Designing a minibinder against an acyltransferase from Silicimonas algicola

Let's begin with a tyrosine. It sits at the end of a short, exposed strand in our target, an acyltransferase from Silicimonas algicola, just ahead of a loop rich in aromatic residues. We will mutate a 65-residue minibinder modelled against that surface. Every structure and every change in binding here is computed, and none has been measured.

Here is the target: MLRSYGAKIGRSVQTYGHFFRGVPHGLELGDGVRIMKGALLSVDNIASSLTIGRDCYINRNTTIDCHVGIHVGERVAIGPNVYIGDFDHGPMAGSGRSMYGRKGEVIIEEDVWIGANATILRGVTIGVGATVGAGSVVTKNVDAGDMVAGNPARRIHDS

And here is the starting binder: DDPNTLIDIIIPARNEEDRREAAEAARFLRENLPPDVTVEVFLGPAKEPGEGEPEPVYVVRATQN

Structure prediction before any mutation:
Amino acid sequence: MLRSYGAKIGRSVQTYGHFFRGVPHGLELGDGVRIMKGALLSVDNIASSLTIGRDCYINRNTTIDCHVGIHVGERVAIGPNVYIGDFDHGPMAGSGRSMYGRKGEVIIEEDVWIGANATILRGVTIGVGATVGAGSVVTKNVDAGDMVAGNPARRIHDS
Amino acid sequence: DDPNTLIDIIIPARNEEDRREAAEAARFLRENLPPDVTVEVFLGPAKEPGEGEPEPVYVVRATQN
């Protein structure tokens, strides 16, 4: 019933530097995950769950800041300097009394590619095989197979 | 390499601060993985993709028996 161990780590995982901070109980890394120098995976509390599927690549200086749940599928490629977060700090509604930071699970399905310097915000689902252009700020769901870019990110057409 | 390897944490081996980082990484793995997992720290040559010549690194390796 009670757990006596922390993180769940598959086989052949490789990281360049220490990659983790917070509560290891909520961390799961699939087989073959690669985490480049400066990347940081953070799990804020015992109820939070951060899962990274097999064969994902997390490039340099990317931050994944999990306060509720962030679930990355298999074979996802995440570029350098990306931010992925499932929690909103400040009073987006303008309330000075906000002890209720907005939360929203983030789901990144398999075979997604996220370009350098992108930001993925709370509550977003990025569908299978989608591409997020470099420097984009994703505030809404991205349909499977779509390519989006910009701030805020919008669907774009590719020849 | 070894089919029983769970994770390698690769840290530069340039100075004492790096050695302490390797020790901390090893402690993290020992504290948060099952007791049948063996954690070793050893020196090896390695480079990050795109880095010039290979440099000495500490490899913090966890294996499951």

The binder's first strand pairs, backbone to backbone, with the target from Ser12 to Gly17, passing our tyrosine, Tyr16. Its first helix lies against target His18, Phe20 and Pro24. All mutations are in the binder, and each variant is built on the running best and compared with it.

We start with isoleucine 10 to phenylalanine, on the first strand, where the isoleucine rests against target Gln14 and Tyr16. With this mutation in place, predicted binding falls, so we keep the starting design. The ring has the same partners and backbone bonds, but binder Ile7 loses target Thr15 while binder Leu6 gains target Arg11. Perhaps the added bulk shifts the strand.

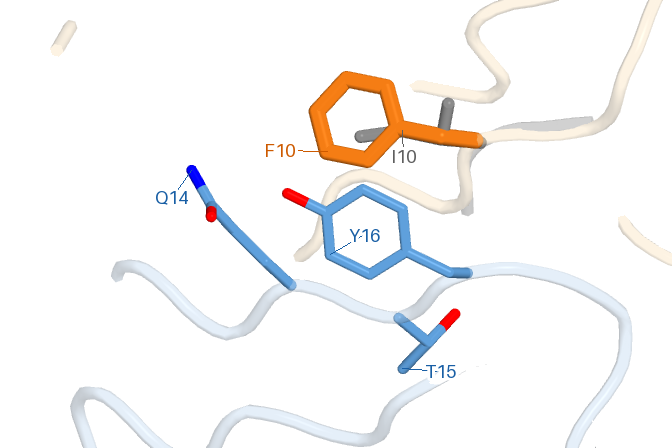
Isoleucine 10 to phenylalanine, with the old side chain in gray, the new one in orange, and target Gln14, Thr15 and Tyr16 in blue. Each close-up shows one of several predicted models, with close polar atoms joined by dashes; the description keeps to bonds found in a majority of the models.

Next come leucine 6 to isoleucine, phenylalanine 28 to glutamate and leucine 33 to isoleucine. Leu6 makes backbone bonds to target Ser12 and Val13, helical Phe28 meets target His18, Phe20 and Pro24, and loop residue Leu33 touches target Ile9. The modelled interface is far less stable, and the binder cannot be placed reliably. Putting a charge against an aromatic patch is a likely cause, though the mutations are not separated.

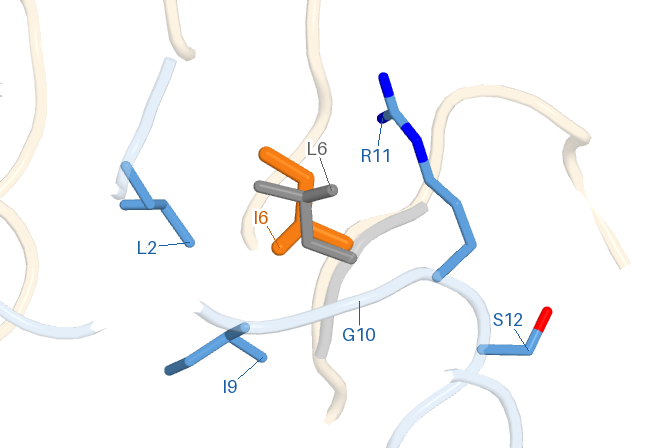
Leucine 6 to isoleucine, near target Ile9, Gly10, Arg11 and Ser12.

Now take asparagine 32 to isoleucine. This helix residue touches target Pro24 and makes backbone bonds to target Gly6 and Ala7. The mutation is predicted to stabilize the complex, and it joins the running best. Isoleucine lies against Ala7 and Pro24, and although the backbone bonds drop out of this model, a hydrophobic side chain probably suits that small nonpolar patch better.

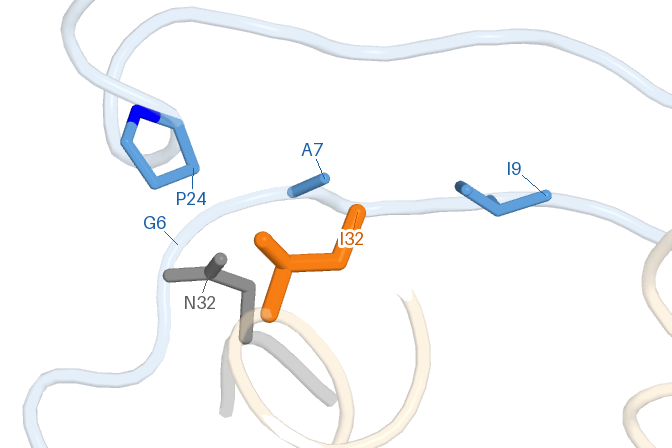
Asparagine 32 to isoleucine, with target Gly6, Ala7, Ile9 and Pro24.

We then combine aspartate 8 to arginine, isoleucine 10 to tyrosine and glutamine 64 to valine. The Asp8 backbone pairs with target Val13 and Thr15, Ile10 covers target Gln14 and Tyr16, and Gln64 grazes target Arg11. Predicted binding falls sharply. The tyrosine adds a hydrogen bond to Gln14, but binder Ile7 again loses Thr15. Two large side chains on one face of the strand may crowd it.

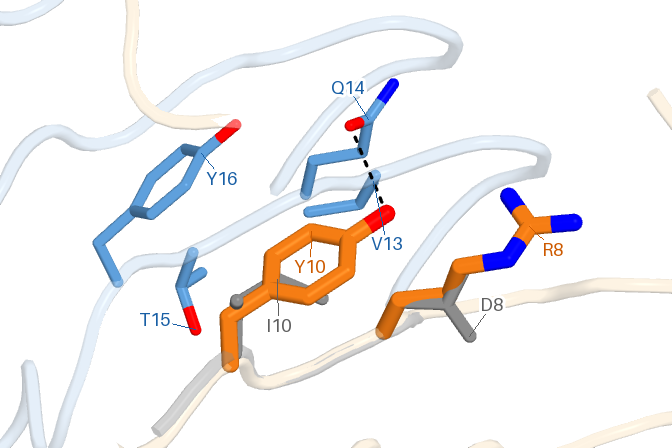
Isoleucine 10 to tyrosine and aspartate 8 to arginine, opposite target Val13 through Tyr16.

Consider isoleucine 10 to phenylalanine, isoleucine 32 to asparagine and glutamine 64 to arginine. On the target, Ile10 touches Gln14 and Tyr16, Ile32 touches Ala7 and Pro24, and Gln64 just reaches Arg11. The computed interface is much less stable. Phe10 keeps the old contacts, Asn32 recovers its backbone bonds, and Arg64 finds no lasting partner. Earlier single mutations favored isoleucine at both 10 and 32, so the costs may add up.

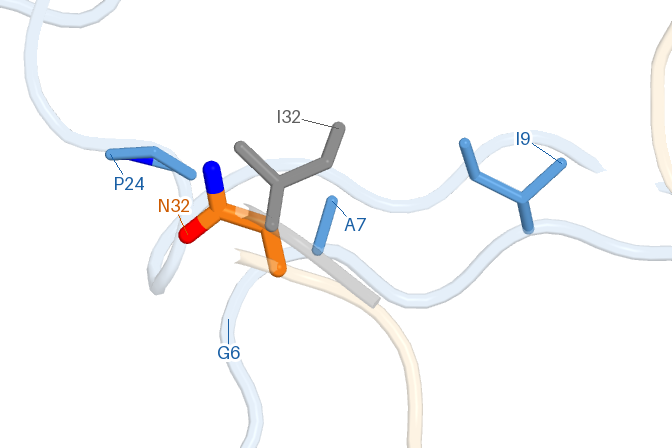
Isoleucine 32 to asparagine, with target Gly6, Ala7, Ile9 and Pro24.

What about isoleucine 11 to methionine, at a strand position that only brushes target Gly17? This leaves the predicted complex about as stable as before, and Ile11 stays. Methionine makes fuller contact with Gly17, but a glycine presumably offers little surface to bury.

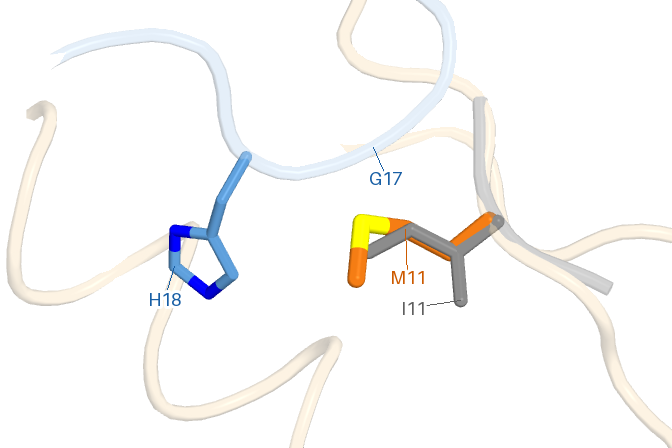
Isoleucine 11 to methionine, beside target Gly17 and His18.

The next variant has aspartate 8 to asparagine, glutamate 31 to glutamine and glutamine 64 to methionine. Asp8 holds the target strand through its backbone, helical Glu31 has no regular partner, and Gln64 skims target Arg11. Predicted binding stays level, so none is kept. Asn8 retains the pairing and touches target Gln14, the other two make no lasting contact, and binder Ile7 loses target Thr15. That loss, then, does not always signal a penalty.

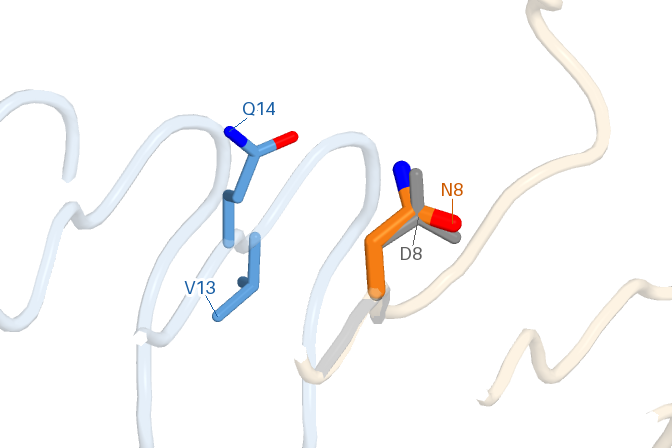
Aspartate 8 to asparagine, opposite target Val13 and Gln14.

Now pair leucine 6 to phenylalanine with phenylalanine 28 to tyrosine. Leu6 bonds to the backbone of target Ser12 and Val13, and Phe28 now sits against target His18, Phe19 and Phe20. The interface is predicted to be far less stable, with no dependable arrangement of the two proteins. The hydroxyl may be hard to bury, or the ring at position 6 may fit poorly, but we cannot tell which.

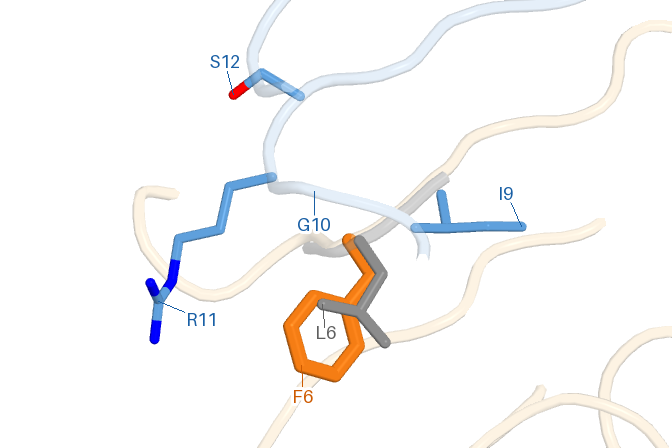
Leucine 6 to phenylalanine, near target Ile9 through Ser12.

Isoleucine 9 to leucine moves a side-chain branch at a strand position touching target Gly17. It destabilizes the modelled complex. Leucine reaches target Phe19 as well as Gly17, but binder Ile7 loses its contact with the target's own Ile9. Isoleucine branches close to the backbone, which suits strands, and may also leave its neighbor better placed.

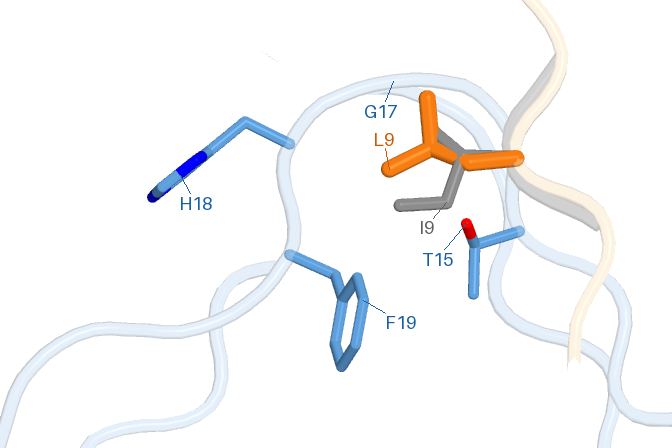
Isoleucine 9 to leucine, with target Thr15, Gly17, His18 and Phe19.

Next are asparagine 4 to threonine and alanine 25 to asparagine. Loop residue Asn4 grazes target Arg11, while Ala25, on the helix, has no consistent contact. With both in place, predicted binding rises, and both are carried forward. Thr4 has no steady partner here, but Asn25 lies against target His18 and hydrogen-bonds to it, and binder Ile9 gains target Phe19. An amide suits histidine's polar ring, a plausible explanation, although neither mutation is tested alone.

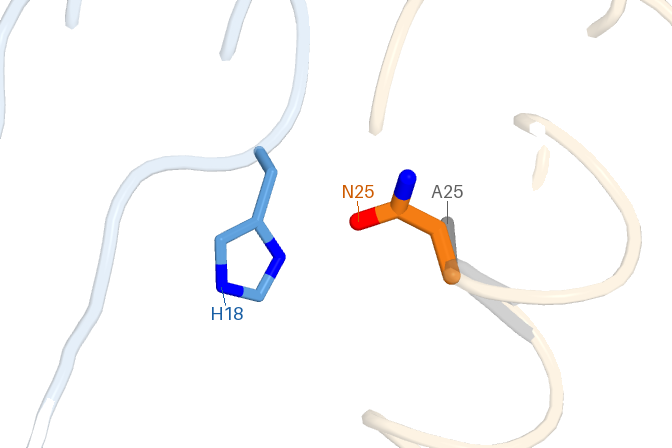
Alanine 25 to asparagine, beside target His18.

Now we try isoleucine 7 to valine with phenylalanine 28 to alanine. From the strand, Ile7 reaches target Ile9, Val13, Thr15 and Phe19, while Phe28 covers target His18 through Phe20. The computed interface is far less stable. Valine keeps only Val13, and alanine scarcely reaches His18. Binder Leu29 and Ile32 pick up Phe19, and the Asn25 hydrogen bond moves to the His18 backbone, but this apparently cannot replace the lost hydrophobic packing.

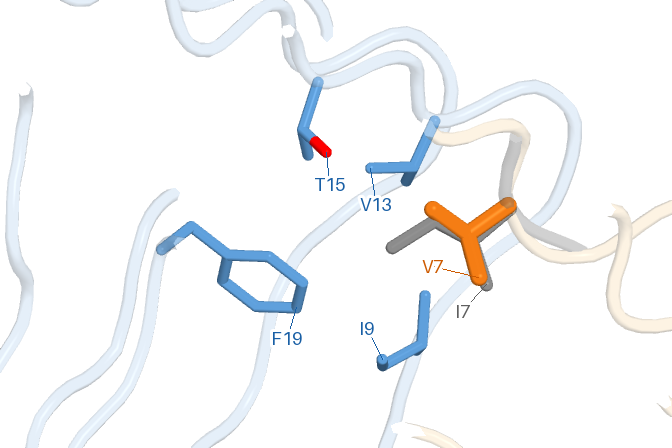
Isoleucine 7 to valine, with target Ile9, Val13, Thr15 and Phe19.

Here is isoleucine 10 to phenylalanine with leucine 43 to proline and proline 45 to arginine. Ile10 lies on target Gln14 and Tyr16; the other two, on the second strand, have no lasting target contact. The combination is predicted to stabilize the complex and becomes the running best. Phe10 keeps the same partners, and Pro43 and Arg45 still make no regular contact. Elsewhere, binder Lys47 gains a backbone hydrogen bond to Tyr16, and binder Ile11 and Ile32 settle against target Gly17 and Ala7, respectively. Since Phe10 alone was unfavorable earlier, the setting seems to matter; perhaps the second-strand mutations reposition the loop that follows them.

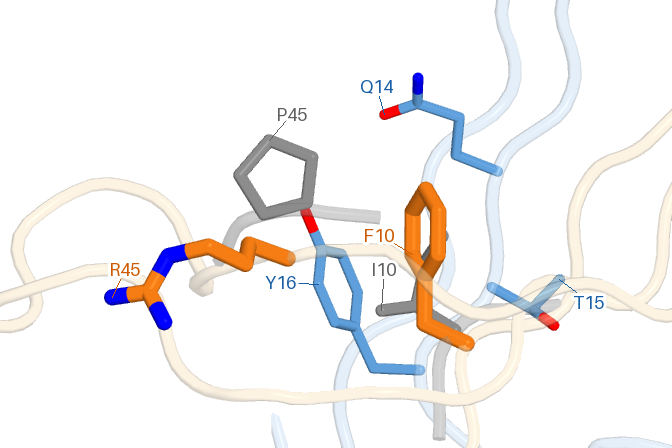
Isoleucine 10 to phenylalanine and proline 45 to arginine, with target Gln14, Thr15 and Tyr16.

Proline 3 to aspartate changes a loop residue whose backbone hydrogen-bonds to target Arg11. Predicted binding holds level, and we keep proline. Aspartate makes the same bond, which probably depends little on the side chain.

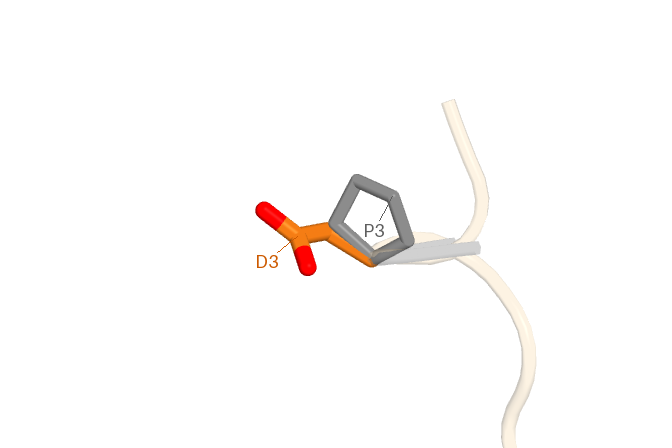
Proline 3 to aspartate, with no target residue close enough to be drawn.

Take aspartate 8 to glutamate with phenylalanine 28 to valine. Asp8 pairs with target Val13 and Thr15, and Phe28 rests on the target's aromatic loop. The modelled interface is much less stable. Glu8 adds a hydrogen bond to target Gln14 and binder Pro49 meets target Tyr16, but Val28 loses hold of the loop, and binder Thr4 and Leu6 lose the contacts they now have with target Arg11. Removing the ring is the likelier cause.

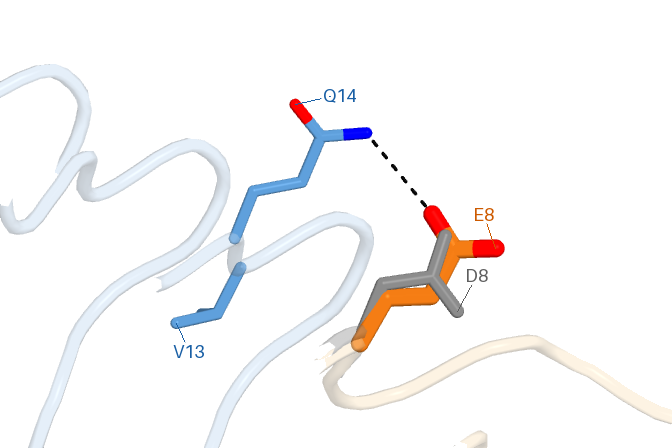
Aspartate 8 to glutamate, opposite target Val13 and Gln14.

Lysine 47 to arginine alters the loop residue whose backbone bonds to target Tyr16. This leaves the complex's computed stability essentially unchanged, so lysine stays. Arginine preserves both the charge and the backbone bond, which probably explains the tolerance.

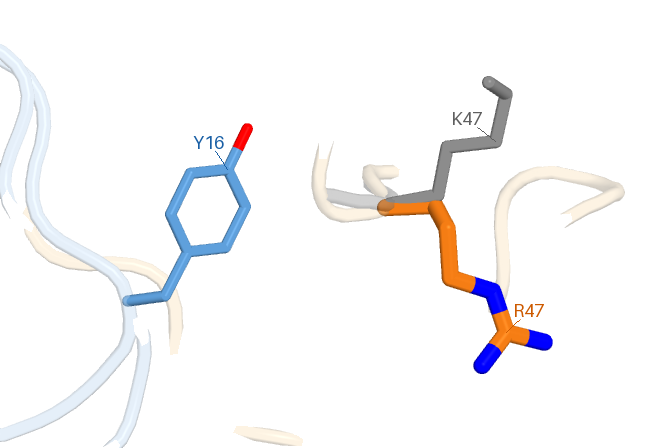
Lysine 47 to arginine, beside target Tyr16.

Now consider leucine 6 to tyrosine. Leu6 leans on target Arg11 and pairs with target Ser12 and Val13. With tyrosine in place, predicted binding falls. It keeps those contacts and adds target Gly10, but binder Thr4 loses its backbone bond to Arg11, and binder Ile7 leaves target Thr15. The larger ring may unsettle the start of the strand.

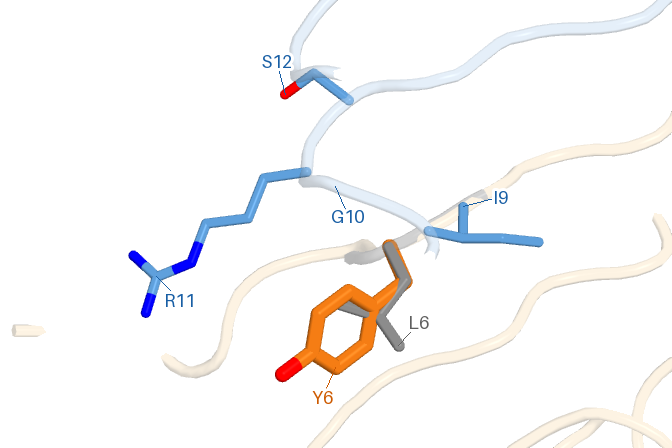
Leucine 6 to tyrosine, near target Ile9, Gly10, Arg11 and Ser12.

In the loops, we try proline 3 to aspartate, glutamate 48 to leucine and proline 49 to glutamate. Pro3 bonds to target Arg11. Glu48 touches target Tyr16 and Met36 and forms a salt bridge with target Arg60, while Pro49 rests on Met36. The interface is expected to be less stable. Leu48 retains only Tyr16, Glu49 hardly reaches Arg60, and Asp3 merely grazes Arg11. Binder Lys47 also loses its bond to Tyr16, and binder Glu51 its salt bridge to Arg60. As Asp3 alone was neutral, the changes at 48 and 49 probably carry the cost.

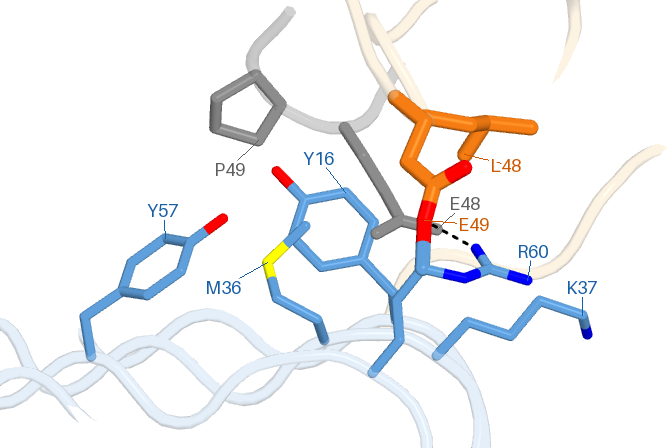
Glutamate 48 to leucine and proline 49 to glutamate, with target Tyr16, Met36, Lys37, Tyr57 and Arg60.

Next come leucine 6 to glutamine, isoleucine 9 to asparagine and phenylalanine 28 to valine. On the target, Leu6 touches Arg11, binder Ile9 touches Gly17 and Phe19, and Phe28 touches His18 through Phe20. These mutations are predicted to destabilize the complex severely, and no reliable placement emerges. We have no new contacts to inspect, but stripping nonpolar surface from both strand and helix is a reasonable explanation.

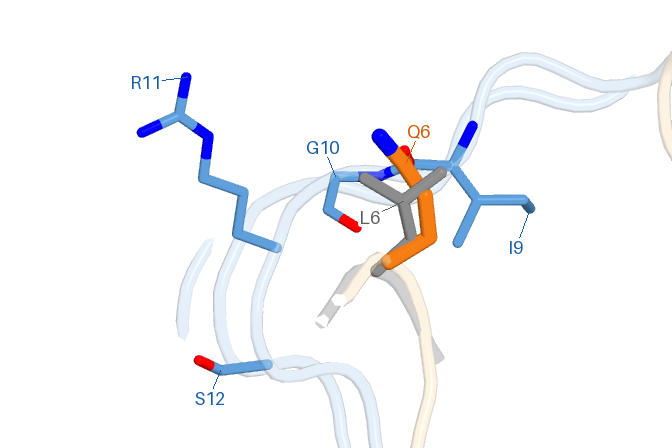
Leucine 6 to glutamine, near target Ile9 through Ser12.

Phenylalanine 10 to tyrosine adds a hydroxyl to the ring lying on target Gln14 and Tyr16. Predicted binding stays level, and phenylalanine remains. Tyrosine keeps the contacts and hydrogen-bonds to Gln14, a bond that may do little more than replace one with water.

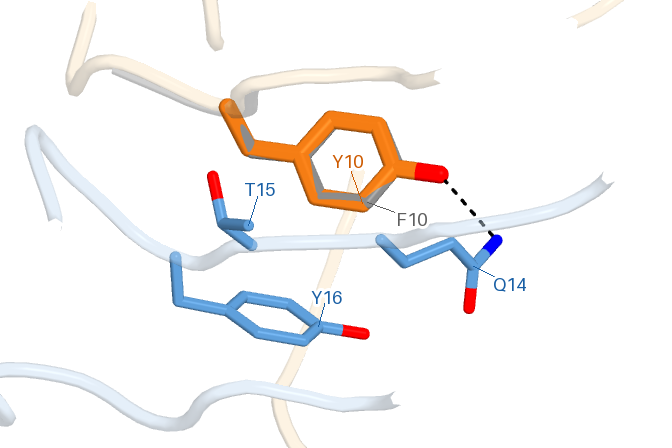
Phenylalanine 10 to tyrosine, opposite target Gln14, Thr15 and Tyr16.

The best design overall therefore carries asparagine 4 to threonine, isoleucine 10 to phenylalanine, alanine 25 to asparagine, asparagine 32 to isoleucine, leucine 43 to proline and proline 45 to arginine. It is predicted to bind far better than the starting binder, and its interface is modelled with confidence.

Here is its sequence: DDPTTLIDIFIPARNEEDRREAAENARFLREILPPDVTVEVFPGRAKEPGEGEPEPVYVVRATQN

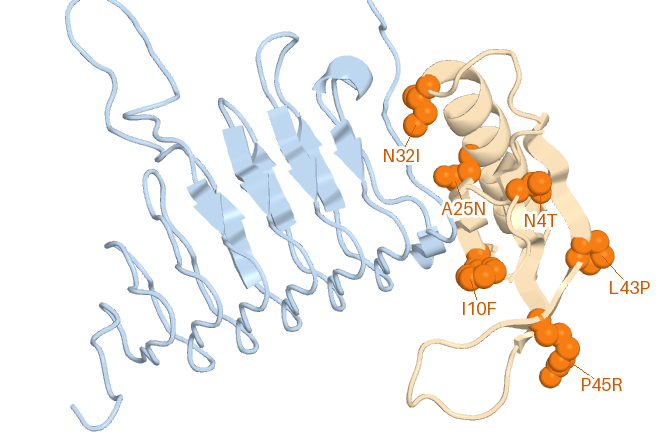
The whole final complex, with the target in pale blue, the binder in pale orange, and side chains that differ from the start as orange spheres.

So what does this target want? The predictions favor a binder whose residues 5 to 10 pair along the backbone of target Ser12 to Gly17. They favor leucine over tyrosine at position 6, and isoleucines at 7 and 9, both reaching target Phe19. Position 10 covers target Gln14 and Tyr16, and its preference depends on context: isoleucine does better than phenylalanine at the start, while phenylalanine and tyrosine serve equally in the final setting.

On the helix, the predictions favor phenylalanine at 28 against the target's aromatic loop, isoleucine at 32 against target Ala7 and Pro24, and probably asparagine at 25 beside target His18. In the later loop, they favor keeping Glu48, Pro49 and Glu51 around target Met36 and Arg60, with the backbone of residue 47 bonded to Tyr16.

Above all, they argue against replacing Phe28: every variant that does so is computed to be far worse, although each carries other mutations too. And they give little reason to chase extra contacts with target Gln14 or Gly17, which on their own leave predicted binding where it was.